Tuning a minibinder against a FeoA family protein

The surface this binder covers is a patch of β-strands with their neighbouring loops, some helical residues along the edge and the C-terminal tail. It mixes exposed prolines and leucines with several arginines and acidic side chains. The target is a FeoA family protein from Sediminispirochaeta, possibly a single domain of it, and the binder has 91 residues.

Target sequence: MKKTLSQYRQGDIVTITRLNGSGRLKNRLMELGFRRGETISIIRYAPLKDPVEILVAGCNVSLRVEEADMIEVEPAKDQYIHAAEGECAGSL

Starting binder: DLEKKKKLLDKLEEKYFKEYSKNSKVKLYSKEIENDTLYLTFEVYSKEYLKKGSGGIFLAFEFDKNGNILDMQIMPFPPSPDDPYYDWLLQ

All structures here are computed, and each change in binding reflects how a prediction rates the interface, with nothing measured. Every variant is built on and compared with the parent sequence, meaning the best design up to that point. Edits always refer to binder residues.

1. L50→M/K52→Q is predicted to leave affinity about where it is. Both positions are in the binder's second helix, where L50 rests against target L92 and K52 only grazes target E87. Neither replacement keeps a consistent contact, which suggests that these links to the target's tail count for little here. The parent sequence stays.

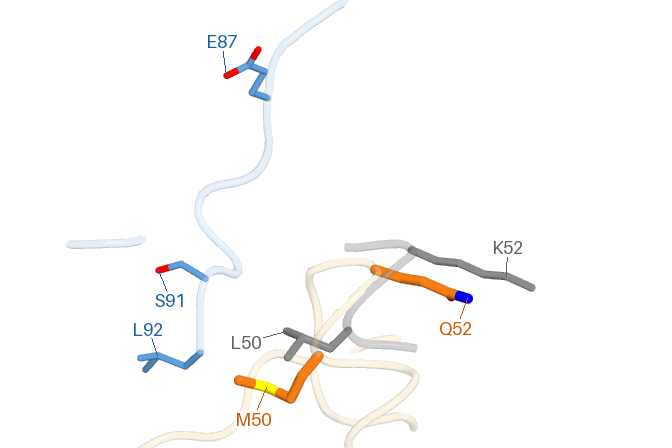
L50→M/K52→Q near target E87, S91 and L92, with old side chains in gray, new ones in orange and target residues in blue. The close-ups each come from a single predicted structure, whose polar contacts are dashed; the description keeps to bonds found in a majority of the models.

2. What M75→Y/Y86→K does to predicted binding is reduce it sharply. M75, on the binder's fourth strand, lies across target R44, A46, P51, V52 and E53, while Y86 in the third helix has no regular partner. The variant cannot be placed reliably, so there are no new contacts to read. A rigid ring may fit poorly where flexible methionine does well, though the lysine could also be responsible. Both edits are dropped.

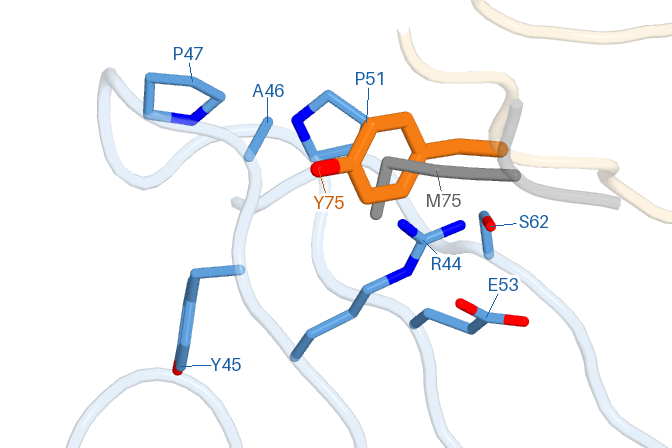
M75→Y with target R44, A46, P51, E53 and S62 around it.

3. For D83→H/Y86→F, the computed call is weaker binding. D83, in the loop after the fourth strand, forms salt bridges with target R28 and R64, whereas Y86 has no lasting contact. This variant's placement is also uncertain. Removing a negative charge from between arginines is the likelier cause, although the edits are not separated, and neither is kept.

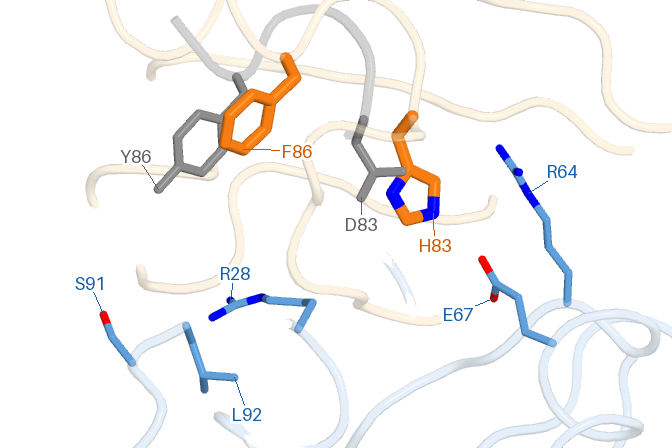
D83→H/Y86→F with target R28, R64, E67, S91 and L92.

4. T41→V/I74→T improves predicted affinity. On the second strand, T41 brushes target P51, and valine brushes both D50 and P51. On the fourth, I74 has a backbone hydrogen bond to target R44, which fades to a marginal contact with threonine. Binder E62 also settles against target P47. These modest shifts do not clearly explain the gain, but the variant becomes the parent sequence.

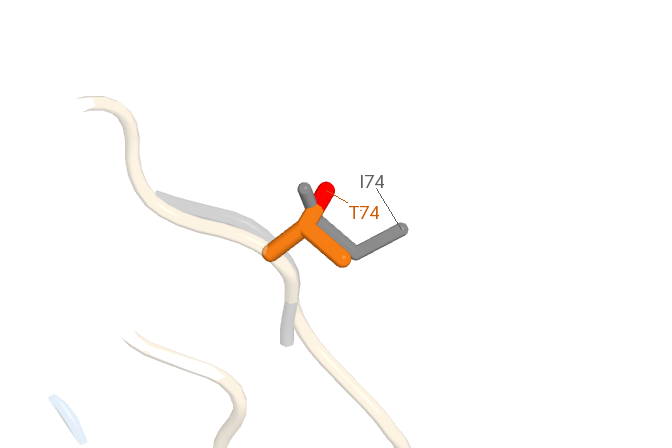
I74→T, with no target residue near enough to be drawn.

5. The modelled effect of F58→M/M75→L is to reduce binding. F58, on the third strand, covers target P51, S62 and R64, and methionine keeps only P51. Leucine at 75 holds target R44 and E53 but gives up A46, P51 and V52. Binder F77 picks up target R64, while binder E62 and L89 lose target P47 and L92, respectively. Thinner packing in the middle of the interface probably accounts for the decline, and the edits are discarded.

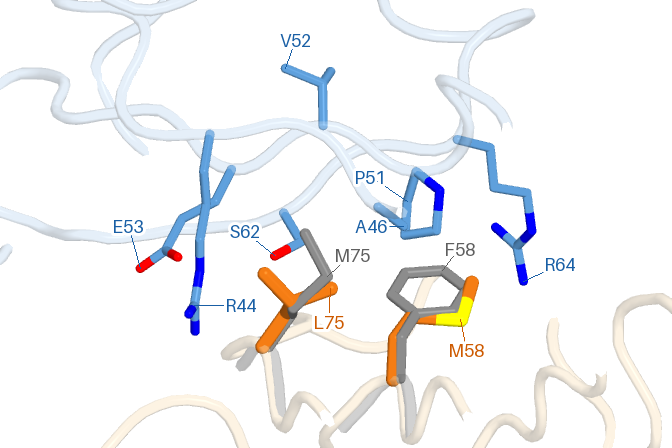
F58→M/M75→L among target R44, A46, P51, V52, E53, S62 and R64.

6. With F58→Y/L90→F, the prediction is much weaker binding. Tyrosine retains the phenylalanine's contacts and adds a hydrogen bond to target R64. In the third helix, however, F90 loses the contact L90 makes with target L92, and binder L50, Y86 and L89 come away from it too. The cost could lie in releasing the tail or in crowding a hydroxyl into the interface. The parent sequence is unchanged.

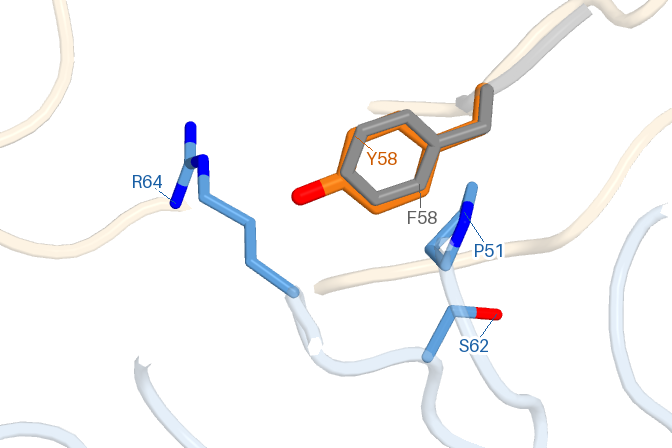
F58→Y beside target P51, S62 and R64.

7. E32→K/P78→Y raises predicted affinity by a large margin. Position 32, on the first strand, leans on target L48 with either charge. In the loop, P78 meets target L32 and V61, and tyrosine keeps these while reaching C88. Binder P79 gains a backbone hydrogen bond to target R28, binder F77 moves from target S62 to R64, and binder L89 leaves target L92. A bigger ring filling a hydrophobic patch is the natural explanation, though the charge reversal may contribute. Both edits enter the parent sequence.

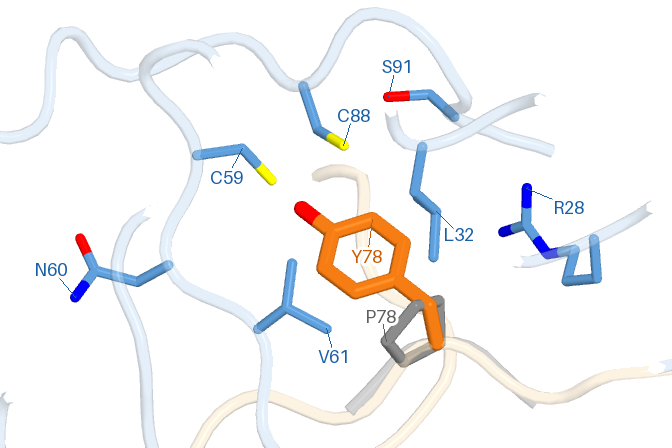
P78→Y with target R28, L32, V61 and C88 among its neighbours.

8. What K32→R/F58→Y/A60→F does to computed binding is cut it severely. Arginine stays on target L48, and Y58 again donates or accepts a hydrogen bond at target R64, this time without lying against it. On the third strand, A60 just reaches target A46 and P47, while phenylalanine presses on those and P51. Meanwhile binder M75 loses target P51 and V52, and binder E34 loses L48. The new ring may be crowding out the methionine, and the tyrosine is again a suspect. None of this is carried forward.

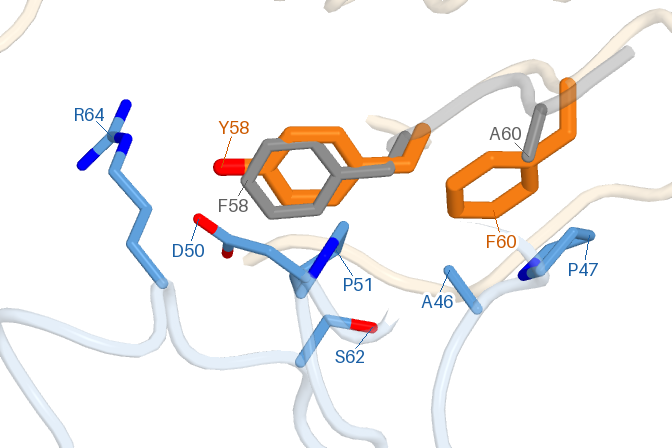
F58→Y/A60→F against target A46, P47, D50, P51, S62 and R64.

9. The predicted call on S80→D/D82→E is weakened binding. Loop residue S80 sits against target L25 and R28. Aspartate keeps R28, loses L25 and puts a negative charge near target E67. Position 82 goes from skimming target R24 and L25 to skimming R24 alone, and binder Y78 adds target S91. Extra acid might seem suited to these arginines, but repulsion from E67 plausibly offsets any benefit. The parent sequence stands.

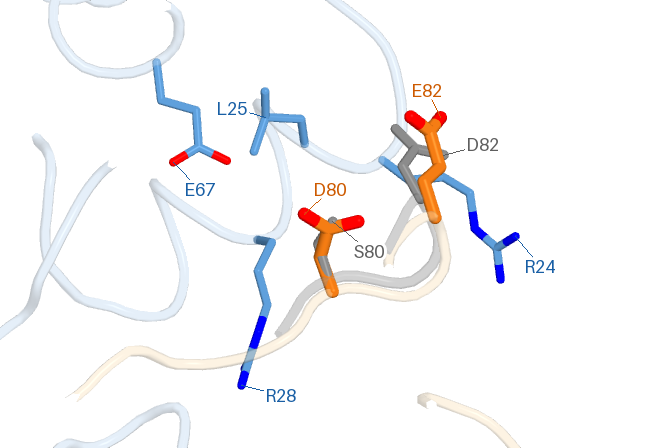
S80→D/D82→E near target R24, L25, R28 and E67.

10. F77→Y/Y78→F lowers expected affinity. At the end of the fourth strand, F77 lies against target R64, and tyrosine trades that packing for a hydrogen bond. F78 keeps target L32, V61 and C88 and adds C59 and G90, so lost coverage there is not the explanation. R64 may prefer a plain ring, or the hydroxyl at 78 may matter in a way the contacts miss. Neither edit is retained.

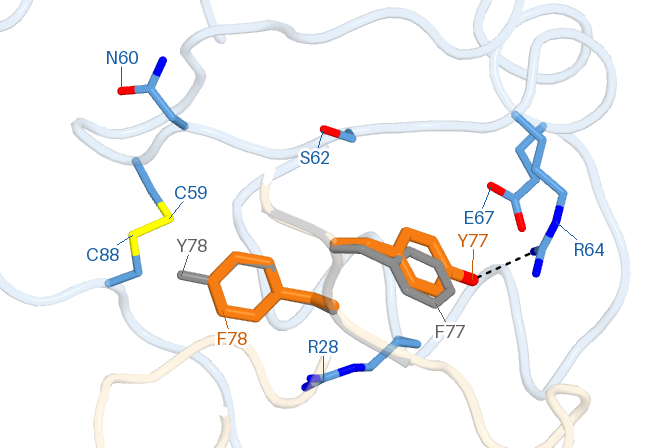
F77→Y/Y78→F with target R28, C59, S62, R64 and C88.

11. In the model, F58→M/S80→T reduces binding. Methionine reaches target P51 and R64 but not S62, and threonine keeps target R28 but not L25. Binder M75 shifts onto target S62 and off P51 and V52. As in variant 5, methionine seems an incomplete substitute for the flat ring at 58, although it again arrives with another edit. The parent sequence remains.

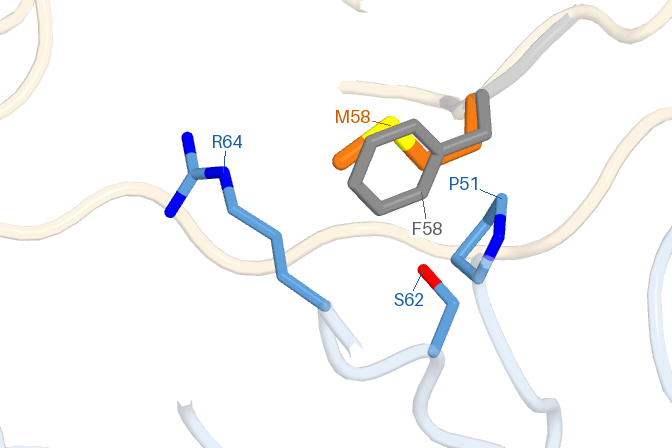
F58→M next to target P51, S62 and R64.

12. For E43→L/D83→S, the computed verdict is far weaker binding. In the parent sequence, second-strand E43 and loop residue D83 both form salt bridges with target R64, though D83 is also close to the acidic target E67. With these charges gone, no dependable binding arrangement emerges. Together with variant 3, this suggests that R64 needs acidic partners, without showing which matters more. The edits are set aside.

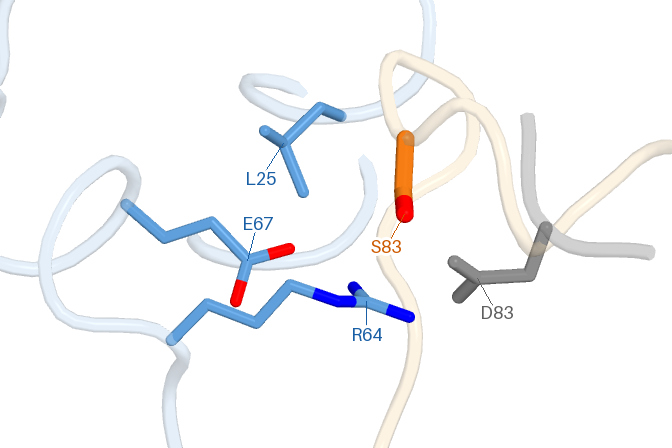
D83→S, with the variant laid onto the earlier design's pose, near target L25, R64 and E67.

13. F58→Y/M75→L weakens predicted affinity greatly. Y58 keeps target P51, S62 and R64 and hydrogen-bonds to the arginine. L75 holds only target E53, losing R44, A46, P51 and V52, and binder F77 slips from target R64 to S62. Leucine again appears too short or too branched to cover methionine's ground, and the added hydrogen bond does not rescue the variant. The parent sequence is kept.

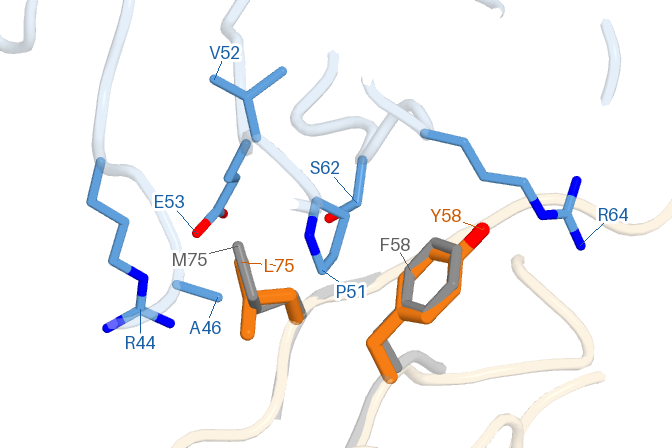
F58→Y/M75→L among target R44, A46, P51, V52, E53, S62 and R64.

14. The predicted effect of P76→Q/P79→Y is a steep drop in binding. P76, on the fourth strand, nestles against target E53 and N60 and hydrogen-bonds through its backbone to S62. Glutamine preserves the bonding but not the packing. In the loop, Y79 only grazes target R28, where P79 makes a backbone hydrogen bond. Binder E34, L50 and M75 lose target L48, L92 and V52, respectively, while F77 gains target S62. The prolines may hold this stretch in shape, and both stay.

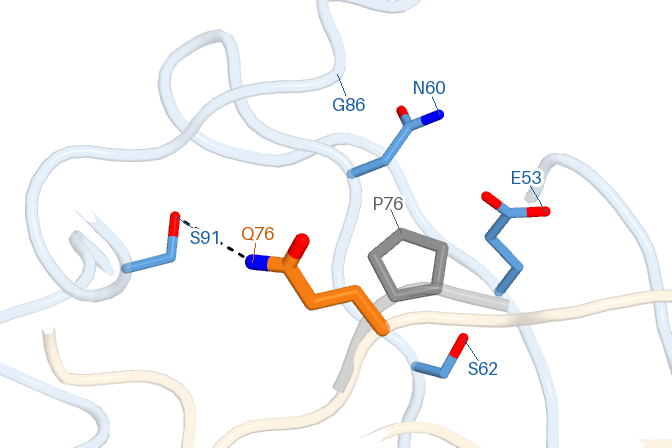
P76→Q with target E53, N60, S62, G86 and S91.

15. On K27→R/E34→K/D71→N, the modelled call is improved binding. On the first strand, K27 has no settled contact, and arginine brings its positive charge near target R64. E34 rests on target L48, which lysine hardly reaches. On the fourth strand, D71 is free of the target and asparagine just brushes target P47. The contacts do not explain the gain, though the binder's more positive overall charge might play a part. All three edits join the parent sequence.

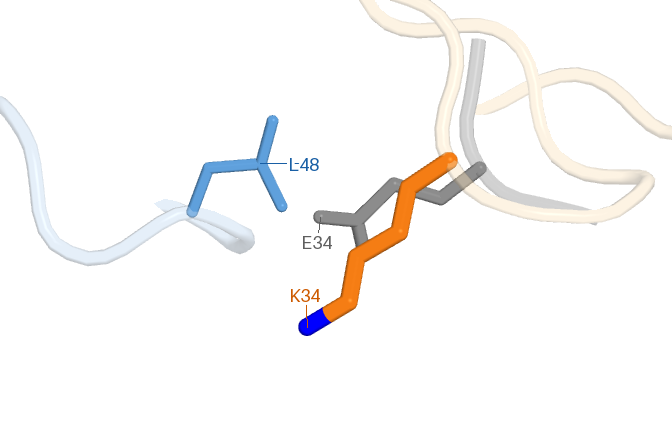
E34→K beside target L48.

16. R27→G/Y86→L strongly reduces predicted affinity. Glycine removes the positive charge near target R64 and makes no regular contact, while leucine at 86 touches target L92 as the tyrosine does. Nothing in those contacts accounts for so large a loss. Glycine often destabilizes a β-strand, and the tyrosine may support the binder's own fold, so the cause could be internal. Both edits are left behind.

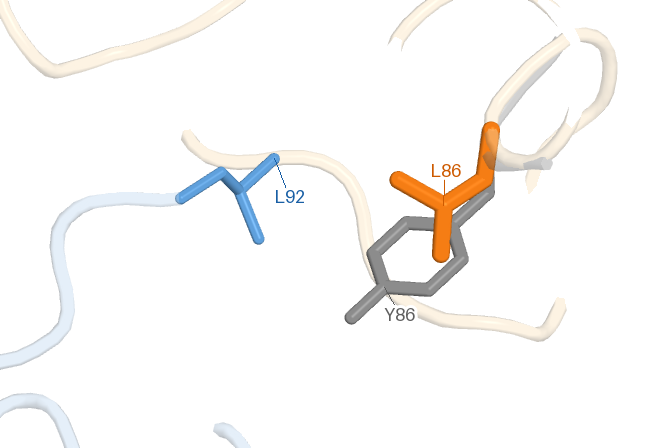
Y86→L next to target L92.

17. What Y39→W/L50→V/P76→I does to expected binding is reduce it heavily. Second-strand W39 covers target P47 and L48 as tyrosine does, and V50 still meets target L92. Like glutamine earlier, I76 keeps the backbone bonds to target S62 but loses E53 and N60. Binder G53 gains a backbone hydrogen bond to target S91, while binder E62 and Y78 lose target P47 and G90, respectively. Losing the proline is the common thread with variant 14, though it is not isolated. The parent sequence holds.

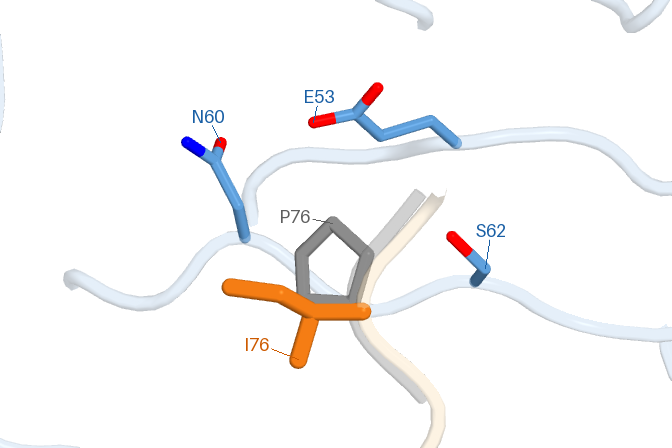
P76→I with target E53, N60 and S62.

The best design overall is variant 15, which carries K27→R/E32→K/E34→K/T41→V/D71→N/I74→T/P78→Y. It is predicted to bind far better than the starting design, with a confidently modelled interface.

Final binder: DLEKKKKLLDKLEEKYFKEYSKNSKVRLYSKKIKNDTLYLVFEVYSKEYLKKGSGGIFLAFEFDKNGNILNMQTMPFYPSPDDPYYDWLLQ

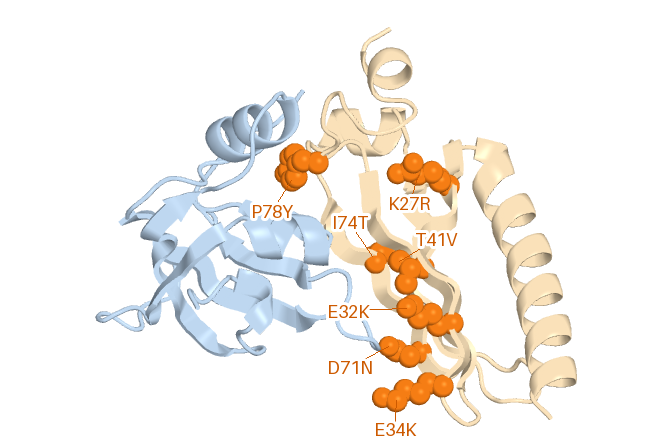
The whole final complex, with the target in pale blue, the binder in pale orange and side chains that differ from the start as orange spheres.

What this target wants has to be inferred from combined edits, but the predictions favor a consistent core. It has phenylalanine at binder 58 over target P51, S62 and R64, and flexible methionine at 75 across target A46, P51, V52 and E53. Proline at 76 fits against target E53 and N60 while its backbone pairs with S62. A large aromatic at 78, with tyrosine in the best design, covers target L32, V61 and C88, followed by proline at 79 and a small serine at 80 beside target R28.

Around target R64, the predictions favor acids at binder 43 and 83 and a plain phenyl ring at 77. At the edges, the best design keeps binder Y29 on target D50, Y39 on target P47 and L48, and D82 paired with target R24, while binder L50, Y86 and L90 meet target L92.

They argue against removing the acids that face R64, replacing M75 or the loop-side prolines, adding bulk at binder 60, putting glycine at 27 or placing more negative charge near target E67. Be wary, too, of tyrosine at 58 or 77: every variant that gains a hydrogen bond to R64 this way is predicted to bind more weakly than its parent sequence.